Biochemist: Which surface of the target, mitochondrial elongation factor Ts, does this 72-residue minibinder cover?

The target sequence is MSTTAFRLISIEAKSHRKAARQKELQINHSTTILSSRMKNETQLNVEIRYSVSYGLLGMVQLDCEVLYSNEDRNLIETAQKKWESEHKLPEKLTAELYNRVLGEGSFEVLNIARKLGLPPPFKVEVPQVKMGNNKSIKPNTNSPEIA

The starting binder is HKKDKKEFLITGPYVDENGELKEYSFTAEFEDKDEALEFRLYLAAERRKLKDKDPQEEAKSIYEEFIKERNQ

Computed backbone of the complex, before any changes:
């Protein structure tokens, strides 16, 4: 079976709290594989950059290391060969690595953003669905009673 | 009567089977924005762990668990 181990390597973060005026809050996430290498026959060491942009308000960027472990040595070898020839990992493996980084990284970004006075890297908003469908979506309908 | 709850949109990033960055989204009920933010922090912490393949269904399940614990 496969496992991943996450390690934070570096942090770069900037806040521009004096940006002129706040329009709509923008939060954009980005993940990029920087490098991959075989640590041994059953492990890949993959460096991944995770960036959260707040538009004009600032940004937080993490460089992370994910140690991917799998008993299937052919899978490890094949993935590394694909990286060396195409600078890509197999799609399923990429998704595993990126999702681990999104989980761990967004938690780290949250802590860093708070220190810099940036909002959390998630939006929590009132849904806009009622604007077009007020009659079909009422507060009572959207607040069911719990028995 | 139970208190009236408000709806909030919960979003978060994930990567699908094709390696593409996507966003899940669902509406959930909370007492106020502070509780919604607490949930979002809880969700981030829970997502640090490996879970099932469907991020949206996992997030909804985590929401139900969060609410259950807080209602005692």
């Amino acid at each position: 079976m496969s496992t991943t181990a996450f390690r934070l390597i570096s942090i770069e973060a900037k806040s521009h709290r004096k940006a002129a005026r706040q329009k709509e809050l923008q939060i954009n996430h980005s993940t990029t594989i920087l490098s991959s290498r075989m640590k041994n026959e059953t492990q890949l060491n993959v460096e991944i950059r995770y960036s959260v942009s707040y538009g004009l308000l600032g940004m937080v960027q993490l460089d992370c290391e994910v140690l991917y472990s799998n008993e299937d040595r052919n899978l490890i070898e094949t993935a590394q060969k694909k990286w060396e020839s195409e600078h890509k990992l197999p799609e399923k493996l990429t998704a595993e690595l990126y999702n681990r980084v999104l989980g761990e990284g967004s938690f780290e970004v949250l802590n860093i953003a708070r220190k810099l006075g940036l909002p959390p890297p998630f939006k929590v908003e009132v849904p806009q669905v009622k604007m077009g469908n007020n009659k079909s979506i009422k507060p009572n309908t959207n607040s069911p009673e719990i028995a | 009567h139970k208190k009236d709850k408000k709806e909030f949109l919960i979003t978060g990033p994930y990567v699908d089977e094709n390696g593409e960055l996507k966003e899940y989204s669902f509406t959930a009920e909370f007492e106020d924005k502070d509780e919604a933010l607490e949930f979002r922090l809880y969700l981030a912490a829970e997502r640090r762990k490996l879970k099932d393949k469907d991020p949206q269904e996992e997030a909804k399940s985590i929401y139900e668990e969060f609410i259950k614990e807080r209602n005692q």

Structural biologist: It covers one face of a helix and the neighbouring strands and loops. The structures and the effects on binding are all computed, not measured. Each variant is compared with the incumbent, the best design so far.

Biochemist: Does Arg48Asn, in the binder's first helix, loosen its hold?

Structural biologist: No, the predicted hold is about the same. Arginine lies against target Phe107 and forms a salt bridge with Glu104. Asparagine meets target Arg100 instead as the binder shifts, which may compensate. The start remains the incumbent.

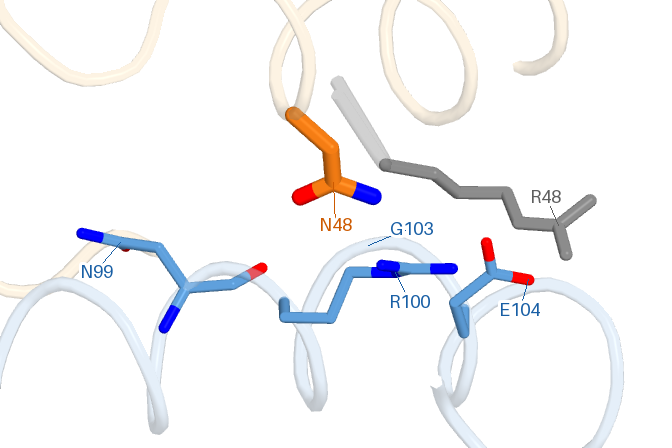
Arg48Asn near target Arg100 and Glu104, with the old binder overlaid on the new pose, the old side chain gray, the new one orange and target residues blue. In every panel, a dashed line is a polar contact in that particular model; the text follows the consensus of the predictions, so the two can differ.

Biochemist: Is Phe8His, in the first strand, likely to reinforce the interaction?

Structural biologist: No, it is predicted to undermine it. Phenylalanine rests on target Val124, whereas the histidine variant cannot be placed reliably. A more polar ring probably suits that greasy neighbour poorly.

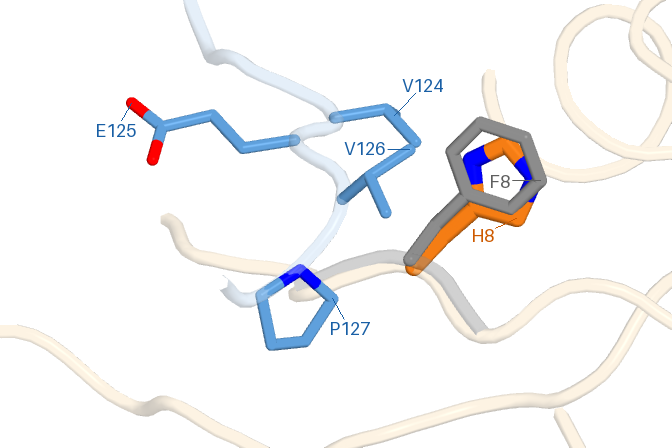
Phe8His beside target Val124 through Pro127.

Biochemist: Is binding preserved, improved or reduced by Arg47Leu, in the first helix?

Structural biologist: Greatly improved in the prediction, making this the incumbent. Arginine's hydrogen bond to target Asn99 goes, and leucine has no consistent partner. But the binder resettles: its Thr11 pairs backbones with target Lys123, its Arg48 reaches Gly103, and its Lys51 hydrogen-bonds to the backbone of Ser2, while its Ala45 leaves Phe107. Removing a long, charged side chain may let the whole interface seat better.

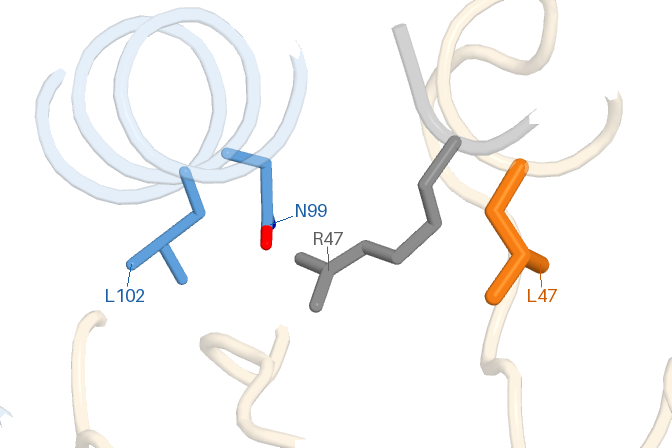
Arg47Leu with target Asn99 and Leu102.

Biochemist: On that background, is Arg48Asn stronger, weaker or unchanged?

Structural biologist: Weaker, as modelled. Asparagine keeps target Gly103 but loses Glu104 and Phe107, and binder Phe8, Ile10 and Leu37 come off target Val124. The shorter side chain apparently lacks the reach this pose needs, so a mutation tolerated in one background can be costly in another.

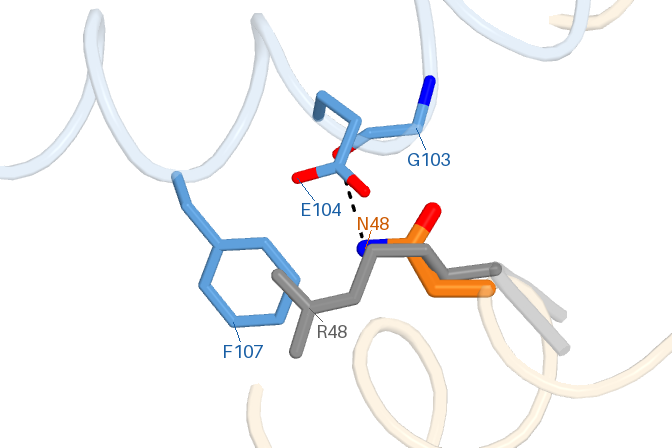
Arg48Asn with target Gly103, Glu104 and Phe107.

Biochemist: Does the Lys33Ile variant, also in the first helix, bind less well than the incumbent?

Structural biologist: Yes, far less well by prediction. Lysine only grazes target Val124, yet with isoleucine no dependable binding arrangement emerges. That slight contact does not explain so large a loss.

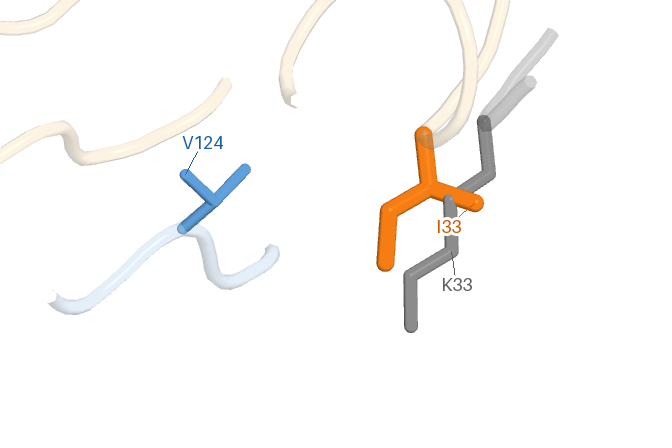
Lys33Ile beside target Val124.

Biochemist: Does Leu9Phe, in the first strand, reduce the hold?

Structural biologist: Yes, the computed hold falls sharply. The backbone hydrogen bond to target Glu125 survives and the ring reaches Pro127, while binder Leu37 moves from target Val124 to Phe122. The extra bulk may disturb the neighbouring fit, though the contacts give no clear cause.

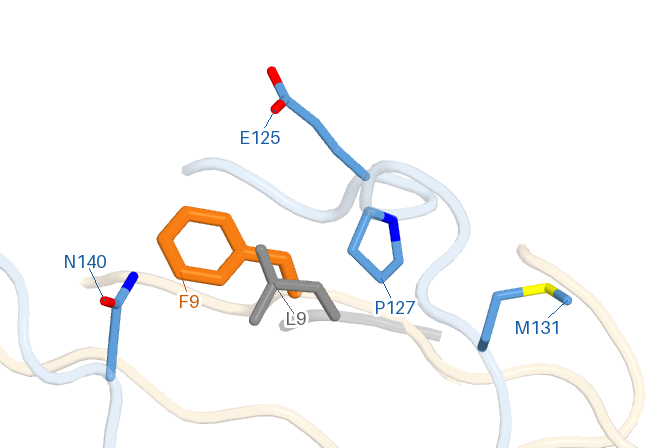
Leu9Phe with target Glu125 and Pro127.

Biochemist: Is the loop mutation Asn18Tyr likely to strengthen the interaction?

Structural biologist: No, it is expected to weaken it. Both residues merely brush target Glu91, so the contacts leave the reason open.

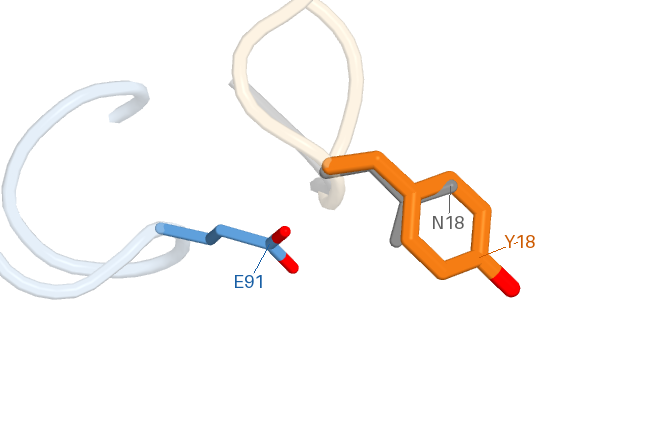
Asn18Tyr near target Glu91.

Biochemist: What happens to binding with Gly19Trp, in the second strand?

Structural biologist: Predicted binding is greatly reduced. Glycine sits just within reach of target Glu91, Ala95 and Tyr98. Tryptophan presses against Pro90, Glu91 and Thr94, while binder Leu37 loses target Val124. A large ring at this end of the target helix may disturb packing farther away.

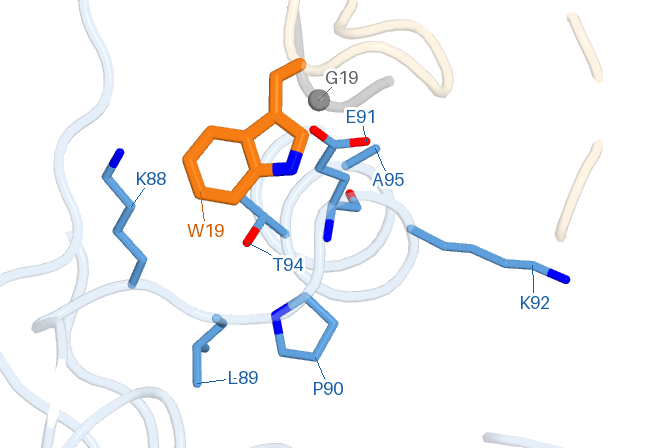
Gly19Trp with target Pro90, Glu91, Thr94 and Ala95.

Biochemist: Where does Gly19Asn fall: stronger, weaker or no change?

Structural biologist: Weaker, by prediction. Asparagine hydrogen-bonds to the backbone of target Glu91 and Ala95 and touches Thr94, but binder Phe8 loses target Val124. Both replacements add local contacts and fare worse, suggesting that glycine's small size or backbone freedom matters here.

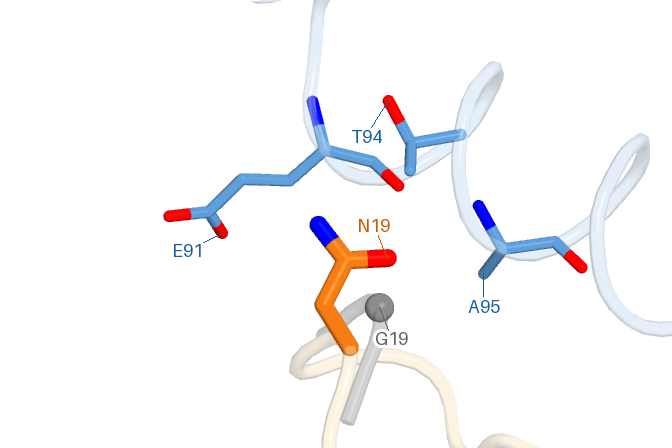
Gly19Asn with target Glu91, Thr94 and Ala95.

Biochemist: Does the Phe8Leu variant bind less well than the incumbent?

Structural biologist: Yes, much less well in the model. Leucine still touches target Val124 and Val126, but binder Ile10 and Leu37 lose Val124, and binder Leu41 loses target Phe122. Taken with histidine, this suggests the position needs both phenylalanine's size and its nonpolar character.

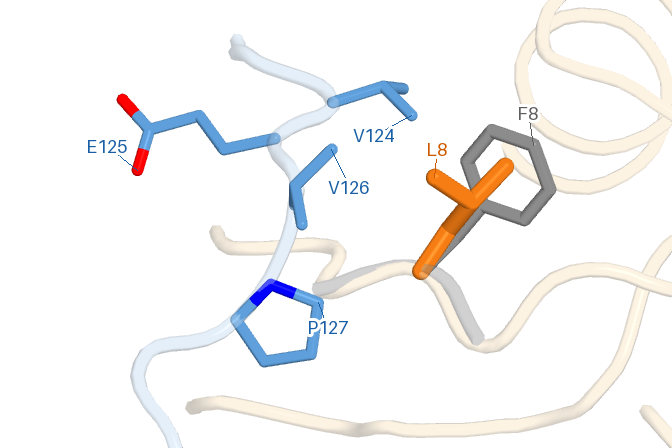
Phe8Leu with target Val124 and Val126.

Biochemist: Does Lys22Asn, in the second strand, weaken the grip?

Structural biologist: Yes, the predicted grip weakens. Neither residue keeps a contact with the target, so the interface offers no direct explanation.

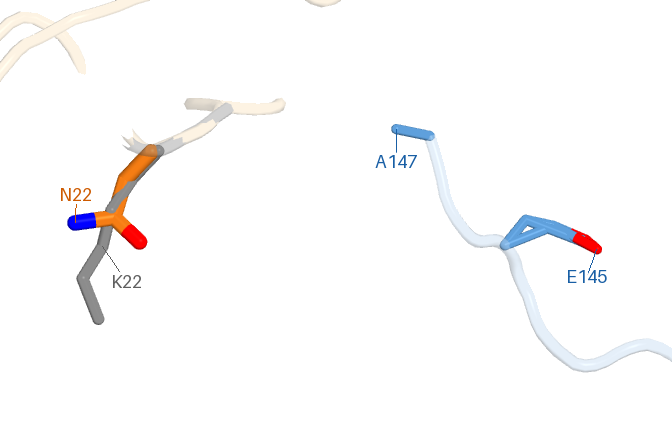
Lys22Asn with target Glu145 and Ala147.

Biochemist: Should Ala44Tyr, in the first helix, reinforce the interaction?

Structural biologist: No, it severely undermines the modelled interaction. Alanine fits against target Phe107, and with tyrosine the binder's placement becomes uncertain. There is probably room for a methyl group here but not for an aromatic ring.

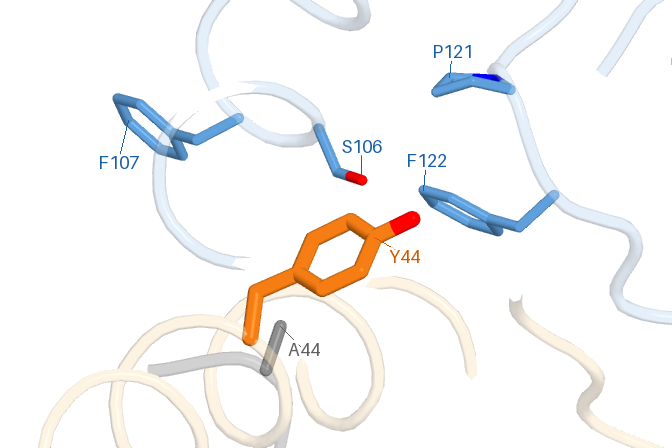
Ala44Tyr with target Ser106, Phe107, Pro121 and Phe122.

Biochemist: Does Lys33Tyr preserve, improve or reduce binding?

Structural biologist: It reduces predicted binding substantially. Tyrosine settles on target Val124, which lysine only skims, while binder Phe8 and Leu37 lose that valine. Competition could contribute, but isoleucine also does badly, so lysine's charge or flexibility may be what counts.

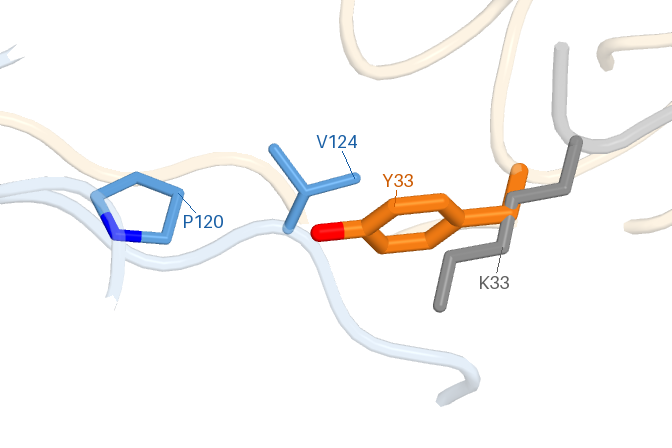
Lys33Tyr with target Pro120 and Val124.

Biochemist: Sort Arg48Leu: stronger binder, weaker binder or no change?

Structural biologist: Essentially no predicted change, so arginine stays. Leucine retains packing against target Gly103 and Glu104 without the salt bridge or the Phe107 contact. Since asparagine does worse on this same background, a hydrocarbon surface reaching Glu104 may matter more than charge.

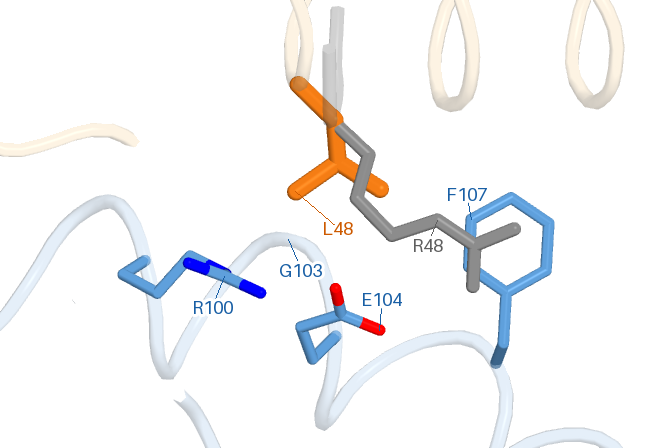
Arg48Leu with target Gly103, Glu104 and Phe107.

Biochemist: Does the loop variant Glu17Trp bind less well than the incumbent?

Structural biologist: Yes, it is expected to bind far less well. Glutamate lightly touches target Glu91, Lys92 and Ala95. Tryptophan leans on Lys92, the binder moves, and its Arg48 loses target Gly103 and Phe107. Added bulk, or the loss of a negative charge near that lysine, could be responsible.

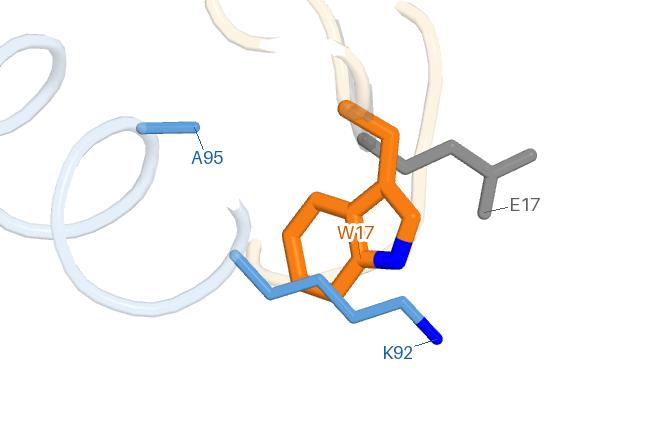
Glu17Trp with target Lys92 and Ala95.

Biochemist: Does Lys60Pro, in the second helix, loosen the hold?

Structural biologist: No, the predicted hold becomes firmer, and proline joins Leu47 in the incumbent. Neither lysine nor proline engages the target consistently. Elsewhere, binder Phe8 gains target Glu125, and binder Thr11 adds a hydrogen bond to the backbone of target Lys123. The effect seems indirect, and since proline often disrupts helices, it makes a poor general rule.

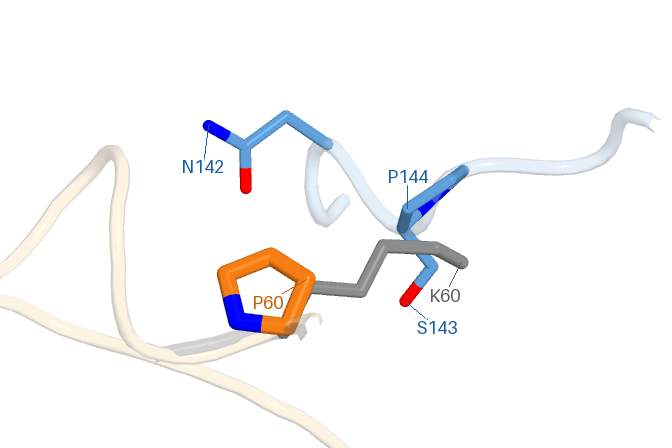
Lys60Pro with target Asn142, Ser143 and Pro144, the old binder overlaid on the new pose.

Biochemist: Is Pro60Gln likely to reinforce the interaction?

Structural biologist: No, the computed interaction is left much as it is, and proline is kept. Glutamine also has no lasting target contact. The benefit at this position may therefore come from removing lysine more than from anything peculiar to proline.

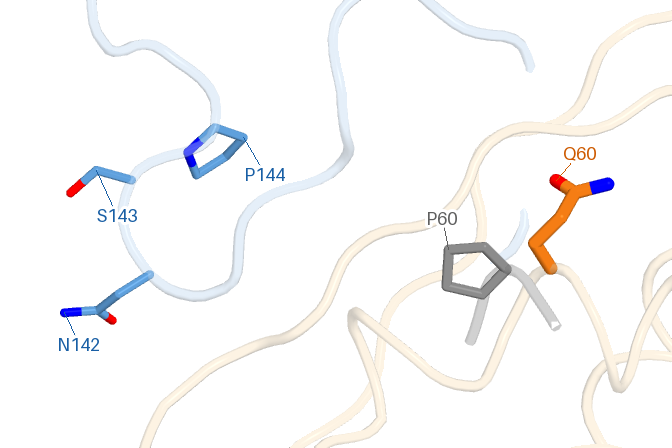
Pro60Gln with target Asn142, Ser143 and Pro144.

Biochemist: Is binding preserved, improved or reduced after Arg40Ala, in the first helix?

Structural biologist: Improved, by prediction, and this becomes the incumbent. Arginine touches target Phe122 and Val124, while alanine keeps only Phe122. However, binder Pro13 and Ala44 now meet that ring too, and binder Leu37 reaches target Pro120. Trimming the side chain seems to let the binder close around Phe122. That apparently outweighs Ala44 leaving target Phe107 and the loss of the contacts that accompany Lys60Pro.

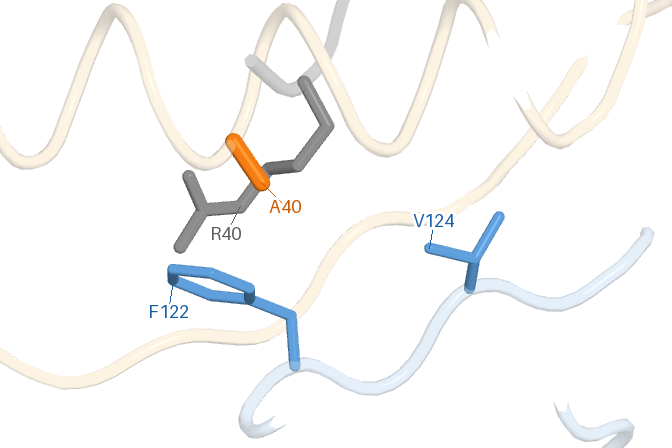
Arg40Ala with target Phe122 and Val124.

Biochemist: Is Leu41Ile, next door, stronger, weaker or unchanged?

Structural biologist: Weaker in the prediction. Isoleucine keeps target Phe107, Leu110 and Phe122 but loses Ser106. It matches leucine in size but branches nearer the backbone, which probably fits this patch less closely.

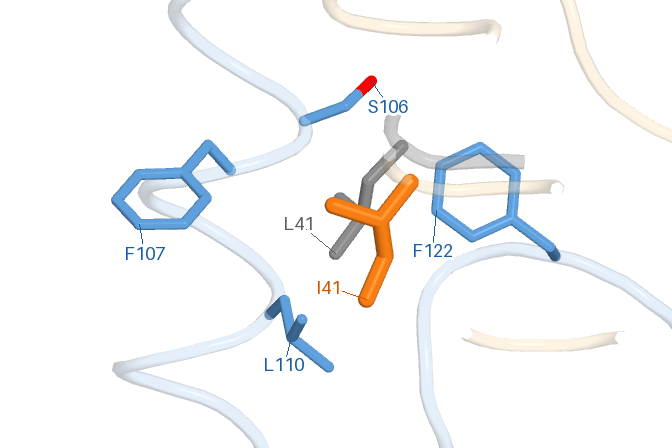
Leu41Ile with target Ser106, Phe107, Leu110 and Phe122.

Biochemist: Which design ranks highest overall?

Structural biologist: The one carrying Arg40Ala, Arg47Leu and Lys60Pro. Its predicted binding is far better than the start's, and its interface is modelled with confidence.

Its sequence is HKKDKKEFLITGPYVDENGELKEYSFTAEFEDKDEALEFALYLAAELRKLKDKDPQEEAPSIYEEFIKERNQ

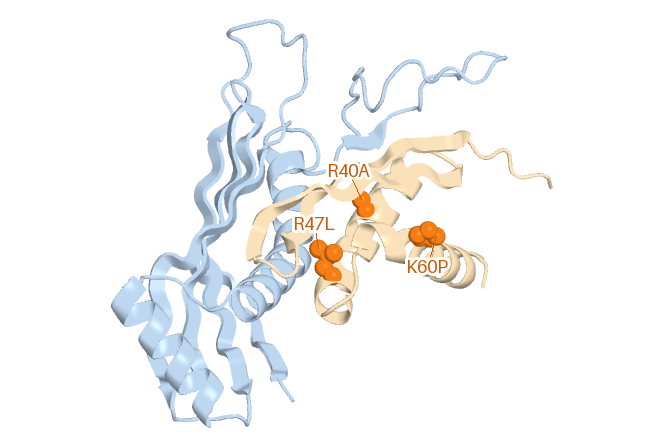
The whole final complex, with the target pale blue, the binder pale orange and side chains that differ from the start as orange spheres.

Biochemist: What does this target want from a binder?

Structural biologist: The predictions favor a paired strand beside a snug nonpolar patch. Binder Leu9 and Thr11 pair backbones with target Glu125 and Lys123, while binder Phe8 covers Val124 and Val126 with a ring that neither histidine nor leucine replaces. Binder Pro13, Leu37, Ala40, Leu41 and Ala44 surround target Phe122, with small side chains preferred at 40 and 44 and leucine's shape at 41.

Along the target helix, binder Val15 meets Ala95, Tyr98 and Asn99, and nonpolar Leu47 ends up against Asn99 and Leu102. Binder position 48 takes arginine or leucine on the background where they are compared. At the rim, binder Lys51 and Asp52 form salt bridges with target Glu96 and Lys92, though no variant tests them.

On the binder, the predictions favor keeping Gly19, Lys22 and Lys33, and avoiding arginine at 40 and 47, lysine at 60, and large aromatics at 9, 17, 18, 19, 33 and 44. An added contact seems worth little if the rest of the binder sits less well for it.